Interviewer: The target is ribosome maturation factor RimM from Bacteroidota: MDKALCYKIGYVAKTHGLKGEVTLVITEAINLEEIKSVFIEIGNNLVPYFIEYFSDRQDKVFIKFEEVNTPEQASLLKGASIFLNKSERPKLARGEFYDDEIKGFTVTDKSAGVLGTVTEVIQAGASRLIQLDHDGKEILIPVNGPFITSINKSSKKIAVDLPEGFLEI

The starting design is a 67-residue minibinder: GRPMSPRKFEAMQRFFRAVIDDAVRNGGILSEWEVYALLYLEAILTLYEPEDAERFRAWAAEYAAAQ

Co-folded model of the target and the binder:
């Protein structure tokens, strides 16, 4: 499977039990009940693994994959990254985005013009801030509020309307 | 947290002053846009060393109270 068509949802943390189960660390909001298989990164390849059953307890997900029936087989998966096809990602409401989705989008301000491209989305307290590099200077733009005027996922563009002095912070 | 350089501190002061001065000109009422600008400043402060952030907050409180 082409890695560009997938997104990471977590990784295999460790083996569990005698039947080939593993524990996962999940880093995305996903509904495992709606998912029949995942891709596991083995070497440079994404290999499909089908879910036989799983149990979600507190902060841990215990999962049994088909064809993985012994602790020895399960240990071969330890530390491996887990992916889903982007087509299976939950659809967000209009105007919402996943943080990794907007990486590389061009940001343009109404007054200042093109500012640069999104490098990352960072968490600052209860706020999410879009980070970009403008001529070696960091610019942080809050996701919340009136500053982002549009996001076009097809053209990979973000329009903003920033107040005077904002770019100097 | 990040250390706050004097240049960064001064830039944040200028931005805060501009927001407060405009609110004072409008009868001491913050516009919705200005509320979000202040929330943005608070978000930025969470990225900095607590002592630097607290120093800024203390200055900002004094500036606003003097208006």

Where do they meet?

Designer: On a largely nonpolar patch of RimM. Its strands supply Ile122, Ala124, Leu129 and Leu140, with Glu138 nearby, and the surface continues over Pro146, Phe147 and the stretch from Pro163 to Ile169. The binder covers it with two helices. All structures and binding effects here are computed predictions, with none measured.

Interviewer: The binder's Arg2, in a loop, forms a salt bridge with target Glu138. Is arginine 2 to tyrosine expected to increase affinity?

Designer: No; a large decrease is expected. Tyrosine only grazes Glu138, and binder Thr46 loses its hydrogen bond to the backbone of target Gly125. A neutral ring probably cannot replace the charge pairing, so Arg2 stays.

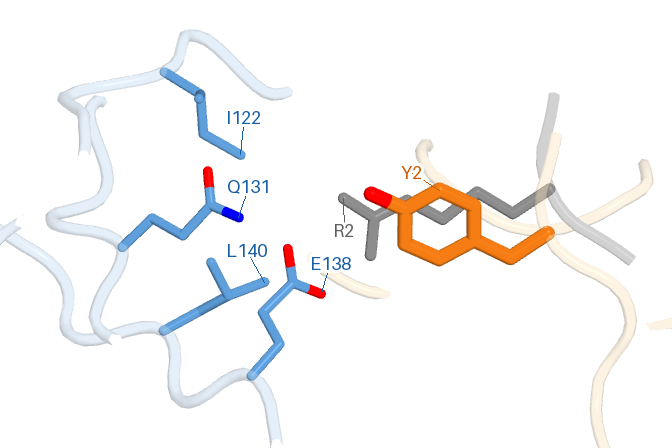
Arginine 2 to tyrosine, with the old side chain gray, the new one orange, and target residues, including Glu138, blue. The close-ups each come from a single predicted structure, whose polar contacts are dashed; the text follows the consensus of the predictions, so the two can differ.

Interviewer: In the binder's first helix, Lys8 lies against target Ile169 and hydrogen-bonds to its backbone. What's the likely effect of lysine 8 to leucine?

Designer: Likely a gain in binding, and this becomes the running best. Leucine gives up the hydrogen bond but stays against Ile169, plausibly a better match for that nonpolar side chain. Binder Ala11 now reaches Ile169 too, and binder Arg7 bonds to the backbone of target Glu168, though binder Tyr40 loses target Leu129.

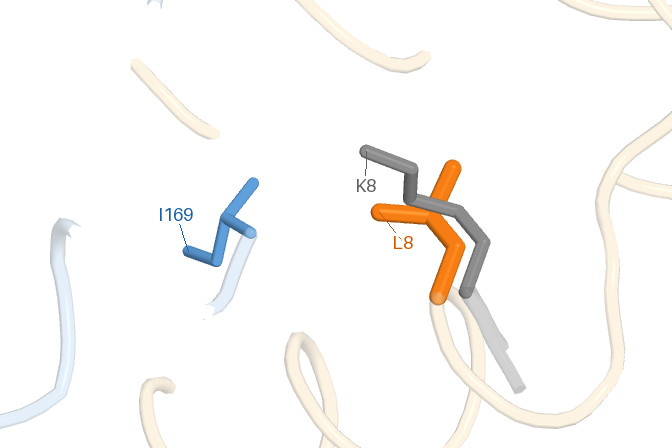
Lysine 8 to leucine, beside target Ile169.

Interviewer: Ile44, in the binder's second helix, rests on target Leu140. Does isoleucine 44 to leucine favour binding or disfavour it?

Designer: Neither, the prediction suggests. Leucine meets the same residue, presumably offering a similar nonpolar surface. The running best keeps isoleucine.

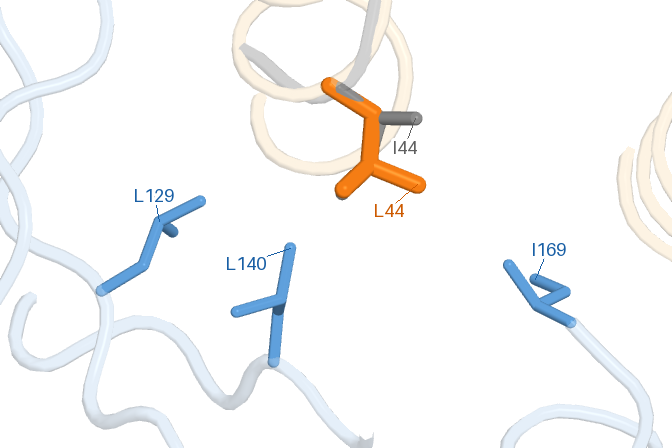
Isoleucine 44 to leucine, with target Leu129, Leu140 and Ile169.

Interviewer: Its neighbour Ala43 just brushes target Ala124, Ser127 and Leu129. Is alanine 43 to isoleucine expected to increase affinity?

Designer: No; a large drop is expected, so alanine stays. Isoleucine presses against Ser127 and Leu129, and binder Trp33 gains contacts. However, binder Ala11, Tyr36 and Thr46 respectively lose packing with target Ile169, packing with Asn144 and the bond to Gly125. The added bulk may shift how the whole binder sits.

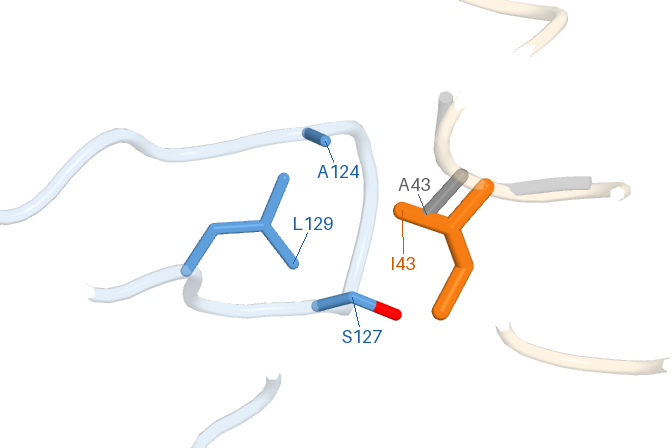
Alanine 43 to isoleucine, with target Ala124, Ser127 and Leu129.

Interviewer: Further along that helix, Leu47 covers target Ile122 and Ala124. What's the likely effect of leucine 47 to valine?

Designer: Likely a large loss in binding, so leucine is retained. This variant cannot be placed reliably on the target, leaving no contacts to interpret. Valine is shorter and less suited to helices, and either could matter.

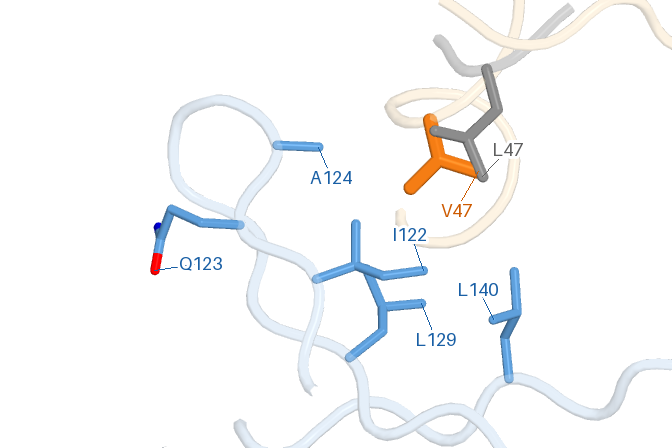
Leucine 47 to valine, with target Ile122, Ala124 and nearby residues.

Interviewer: Binder Arg7, in the first helix, bonds to the backbone of target Glu168 but sits near the target's Lys137, another positive charge. Does arginine 7 to glutamine favour binding or disfavour it?

Designer: Neither, as modelled, and arginine stays. Glutamine makes no lasting contact with the target. Relief from repulsion may offset the lost bond, or both may matter little.

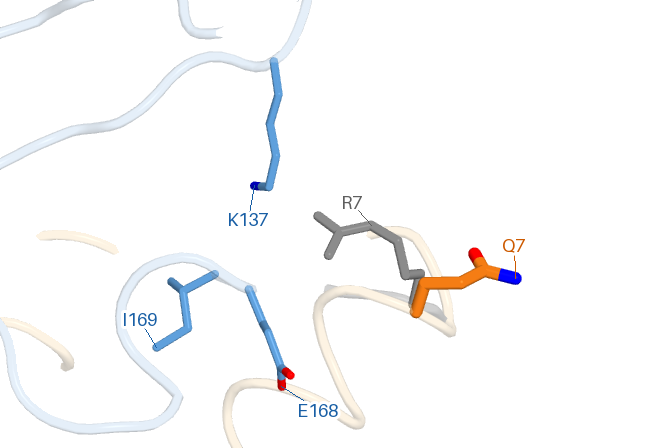
Arginine 7 to glutamine, with target Lys137, Glu168 and Ile169.

Interviewer: Thr46, in the binder's second helix, touches target Gly125 and bonds to its backbone. Is threonine 46 to tyrosine expected to increase affinity?

Designer: No; little change is expected. Tyrosine lies over target Ala124 and Gly125 without the hydrogen bond, and binder Ala43 settles against target Leu129. The extra packing may simply compensate for the bond. Threonine remains.

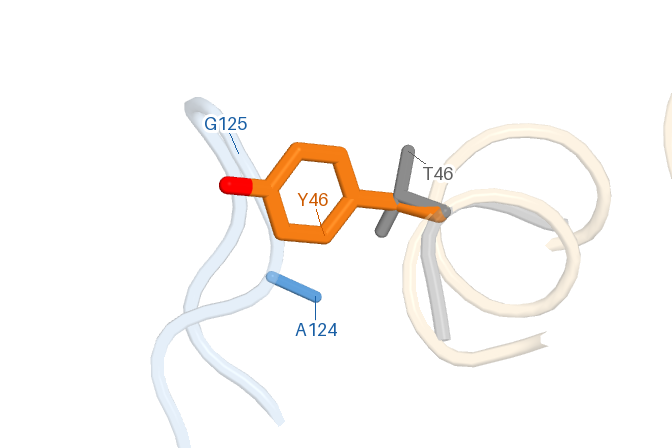
Threonine 46 to tyrosine, beside target Ala124 and Gly125.

Interviewer: Ala18, in the binder's first helix, has no consistent contact with the target. What's the likely effect of alanine 18 to isoleucine?

Designer: Likely a gain in binding, and the mutation joins Leu8 in the running best. Isoleucine reaches target Glu164, perhaps using the nonpolar part of that residue. Binder Trp33 also picks up target Phe147, and binder Tyr40 gains packing with target Leu129 and Leu140, although binder Thr46 loses its packing against target Gly125. The larger side chain may help seat both helices.

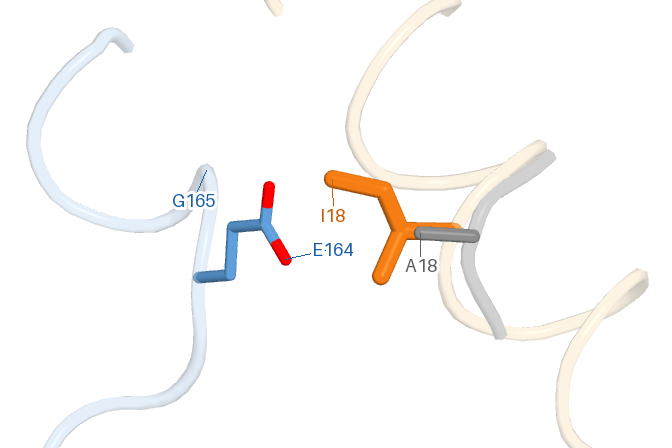
Alanine 18 to isoleucine, beside target Glu164 and Gly165.

Interviewer: A turn away, binder Phe15 nestles among target Pro163, Gly165, Phe166 and Ile169. Does phenylalanine 15 to threonine favour binding or disfavour it?

Designer: It is predicted to disfavour it strongly, and no trustworthy bound arrangement emerges. A small polar side chain probably cannot fill the nonpolar space that the ring occupies. Phenylalanine stays.

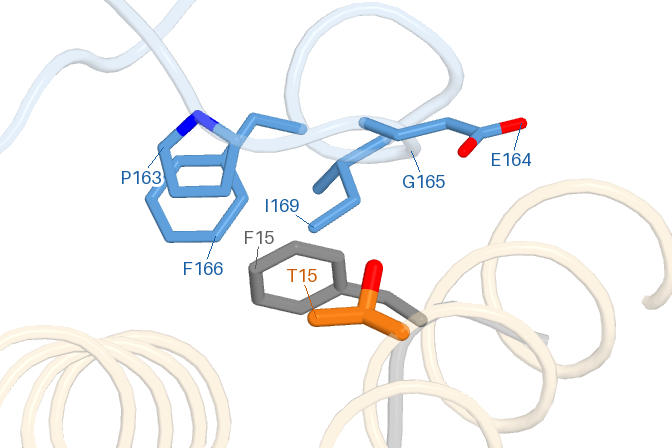
Phenylalanine 15 to threonine, with target residues including Pro163, Phe166 and Ile169.

Interviewer: Glu32, in the binder's second helix, only skims target Pro146. Is glutamate 32 to valine expected to increase affinity?

Designer: No; essentially no change is expected. Valine finds no steady partner, suggesting that this position is peripheral. The running best is unchanged.

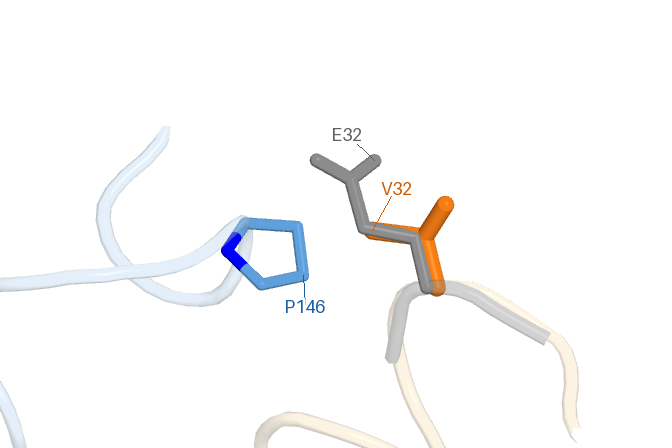
Glutamate 32 to valine, near target Pro146.

Interviewer: With Ile18 now in the binder, its Ile44 still rests on target Leu140. What's the likely effect of isoleucine 44 to leucine in this setting?

Designer: Likely no real change. Leucine again keeps the Leu140 contact, so the two shapes seem interchangeable in both backgrounds. Isoleucine is carried forward.

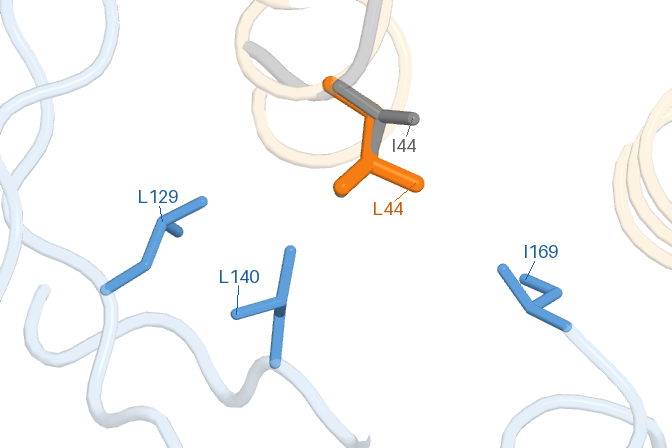
Isoleucine 44 to leucine, alongside target Leu129, Leu140 and Ile169.

Interviewer: Trp33, in the same helix, lies against target Phe147 and Pro163. Does tryptophan 33 to arginine favour binding or disfavour it?

Designer: Neither, it seems from the prediction, so tryptophan stays. Arginine keeps Phe147, loses Pro163 and hydrogen-bonds to the backbone of target Asp161, while binder Phe15 gains target Glu164. Arginine's long chain and polar tip may together make up for the ring.

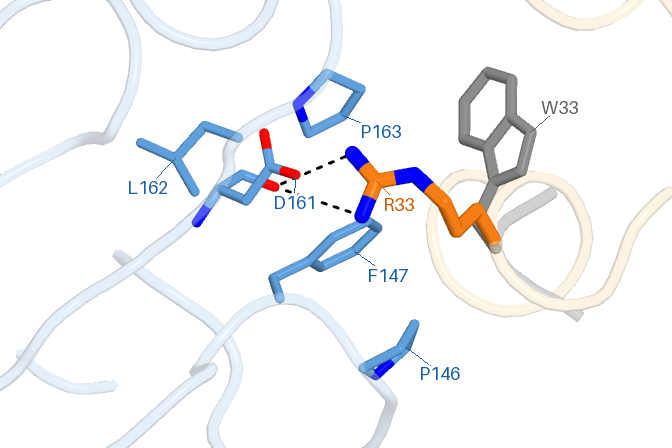
Tryptophan 33 to arginine, with target residues including Phe147, Asp161 and Pro163.

Interviewer: In the binder's first helix, Ala11 touches target Glu168 and Ile169. Is alanine 11 to valine expected to increase affinity?

Designer: No; a large decrease is expected. Valine retains Glu168 but loses Ile169. Its branched side chain may crowd a close fit or unsettle the helix, though the contacts alone hardly explain so large an effect. Alanine is kept.

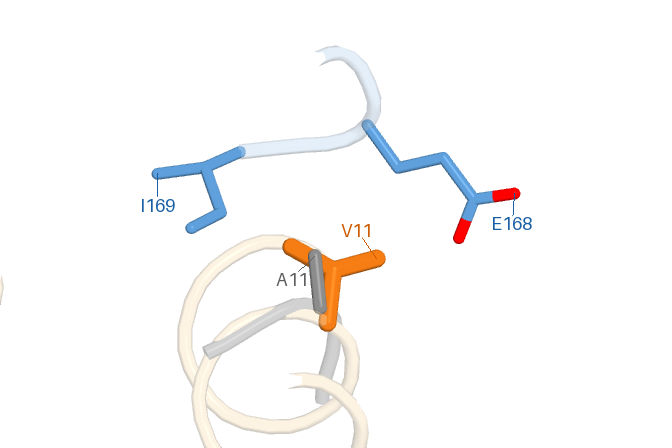
Alanine 11 to valine, beside target Glu168 and Ile169.

Interviewer: Glu42, in the binder's second helix, makes no regular contact with RimM. What's the likely effect of glutamate 42 to aspartate?

Designer: Likely no real change, and glutamate stays. Aspartate does not engage the target either, so shortening the side chain while keeping its charge presumably leaves the interface alone.

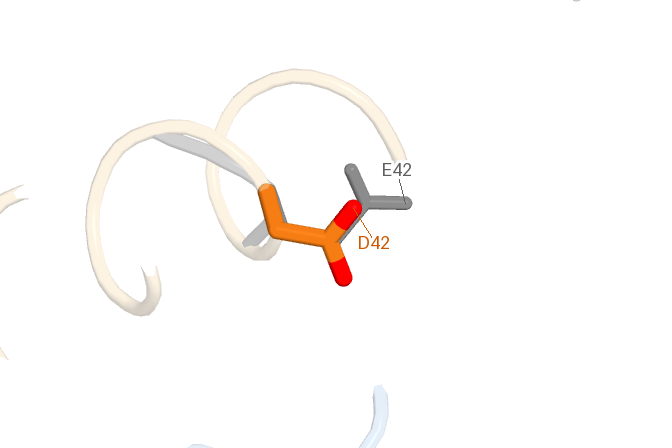
Glutamate 42 to aspartate, with no target residue near enough to show.

Interviewer: Binder Arg7 still bonds to the backbone of target Glu168, close to target Lys137. Does arginine 7 to glutamate favour binding or disfavour it?

Designer: Neither, by prediction. Reversing the charge yields no salt bridge with Lys137, nor any other stable contact. Together with the glutamine variant, this suggests that the position contributes little overall. Arginine remains.

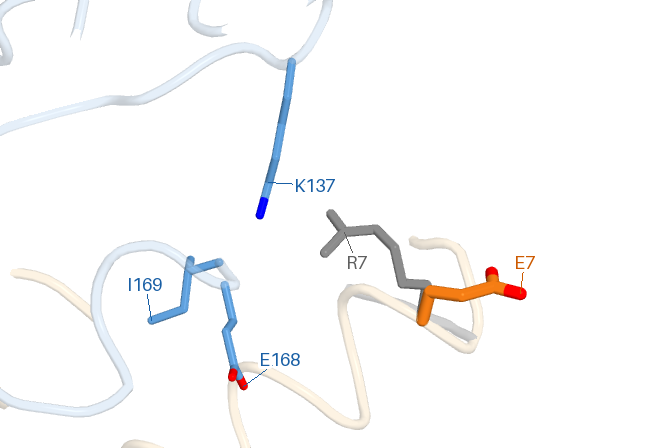
Arginine 7 to glutamate, with target Lys137, Glu168 and Ile169.

Interviewer: Binder Ile18 leans on target Glu164. Is isoleucine 18 to aspartate expected to increase affinity?

Designer: No; a steep decrease is expected, so isoleucine stays. Aspartate holds no contact there, and binder Tyr40 loses its packing against target Leu129 and Leu140. Removing nonpolar surface and placing a negative charge near Glu164 are both plausible causes.

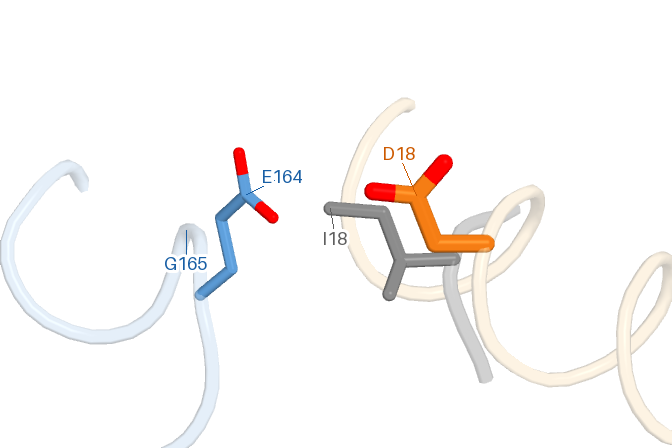
Isoleucine 18 to aspartate, beside target Glu164 and Gly165.

Interviewer: Which variant is best overall?

Designer: The one combining lysine 8 to leucine with alanine 18 to isoleucine. It is predicted to bind far better than the start, with a confidently modelled interface. Its sequence is: GRPMSPRLFEAMQRFFRIVIDDAVRNGGILSEWEVYALLYLEAILTLYEPEDAERFRAWAAEYAAAQ

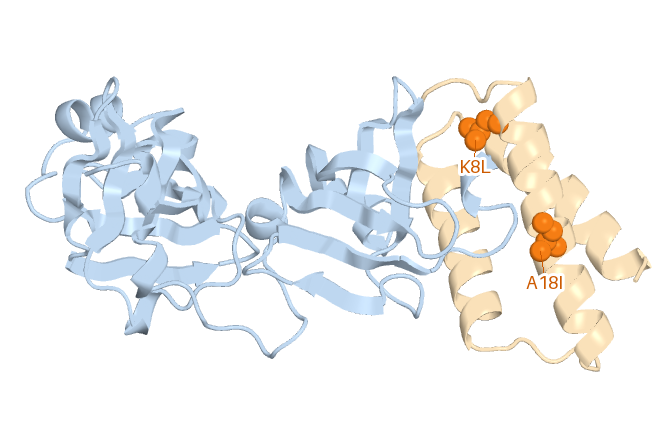
The whole complex, with the target pale blue, the binder pale orange, and its changed side chains, Leu8 and Ile18, as orange spheres.

Interviewer: So what does this target want from a binder?

Designer: The predictions favour nonpolar side chains of fitting size along both helices. On the binder's first helix, that means leucine at 8 against target Ile169, phenylalanine at 15 against target Pro163 and Phe166, and isoleucine at 18 reaching target Glu164. On the second, they favour leucine at 47 by target Ala124, with isoleucine or leucine at 44. Binder Tyr36 and Tyr40 make broad contacts around target Phe147 and Leu140 respectively, though no variant tests them. In the binder's loop, arginine at 2 is favoured, paired with target Glu138.

The predictions argue against bulky, branched replacements for binder Ala11 and Ala43, smaller side chains at 15 and 47, aspartate at 18, and giving up the salt bridge at 2. Binder positions 7, 32, 33, 42 and 46 tolerate the mutations tried, with no predicted gain.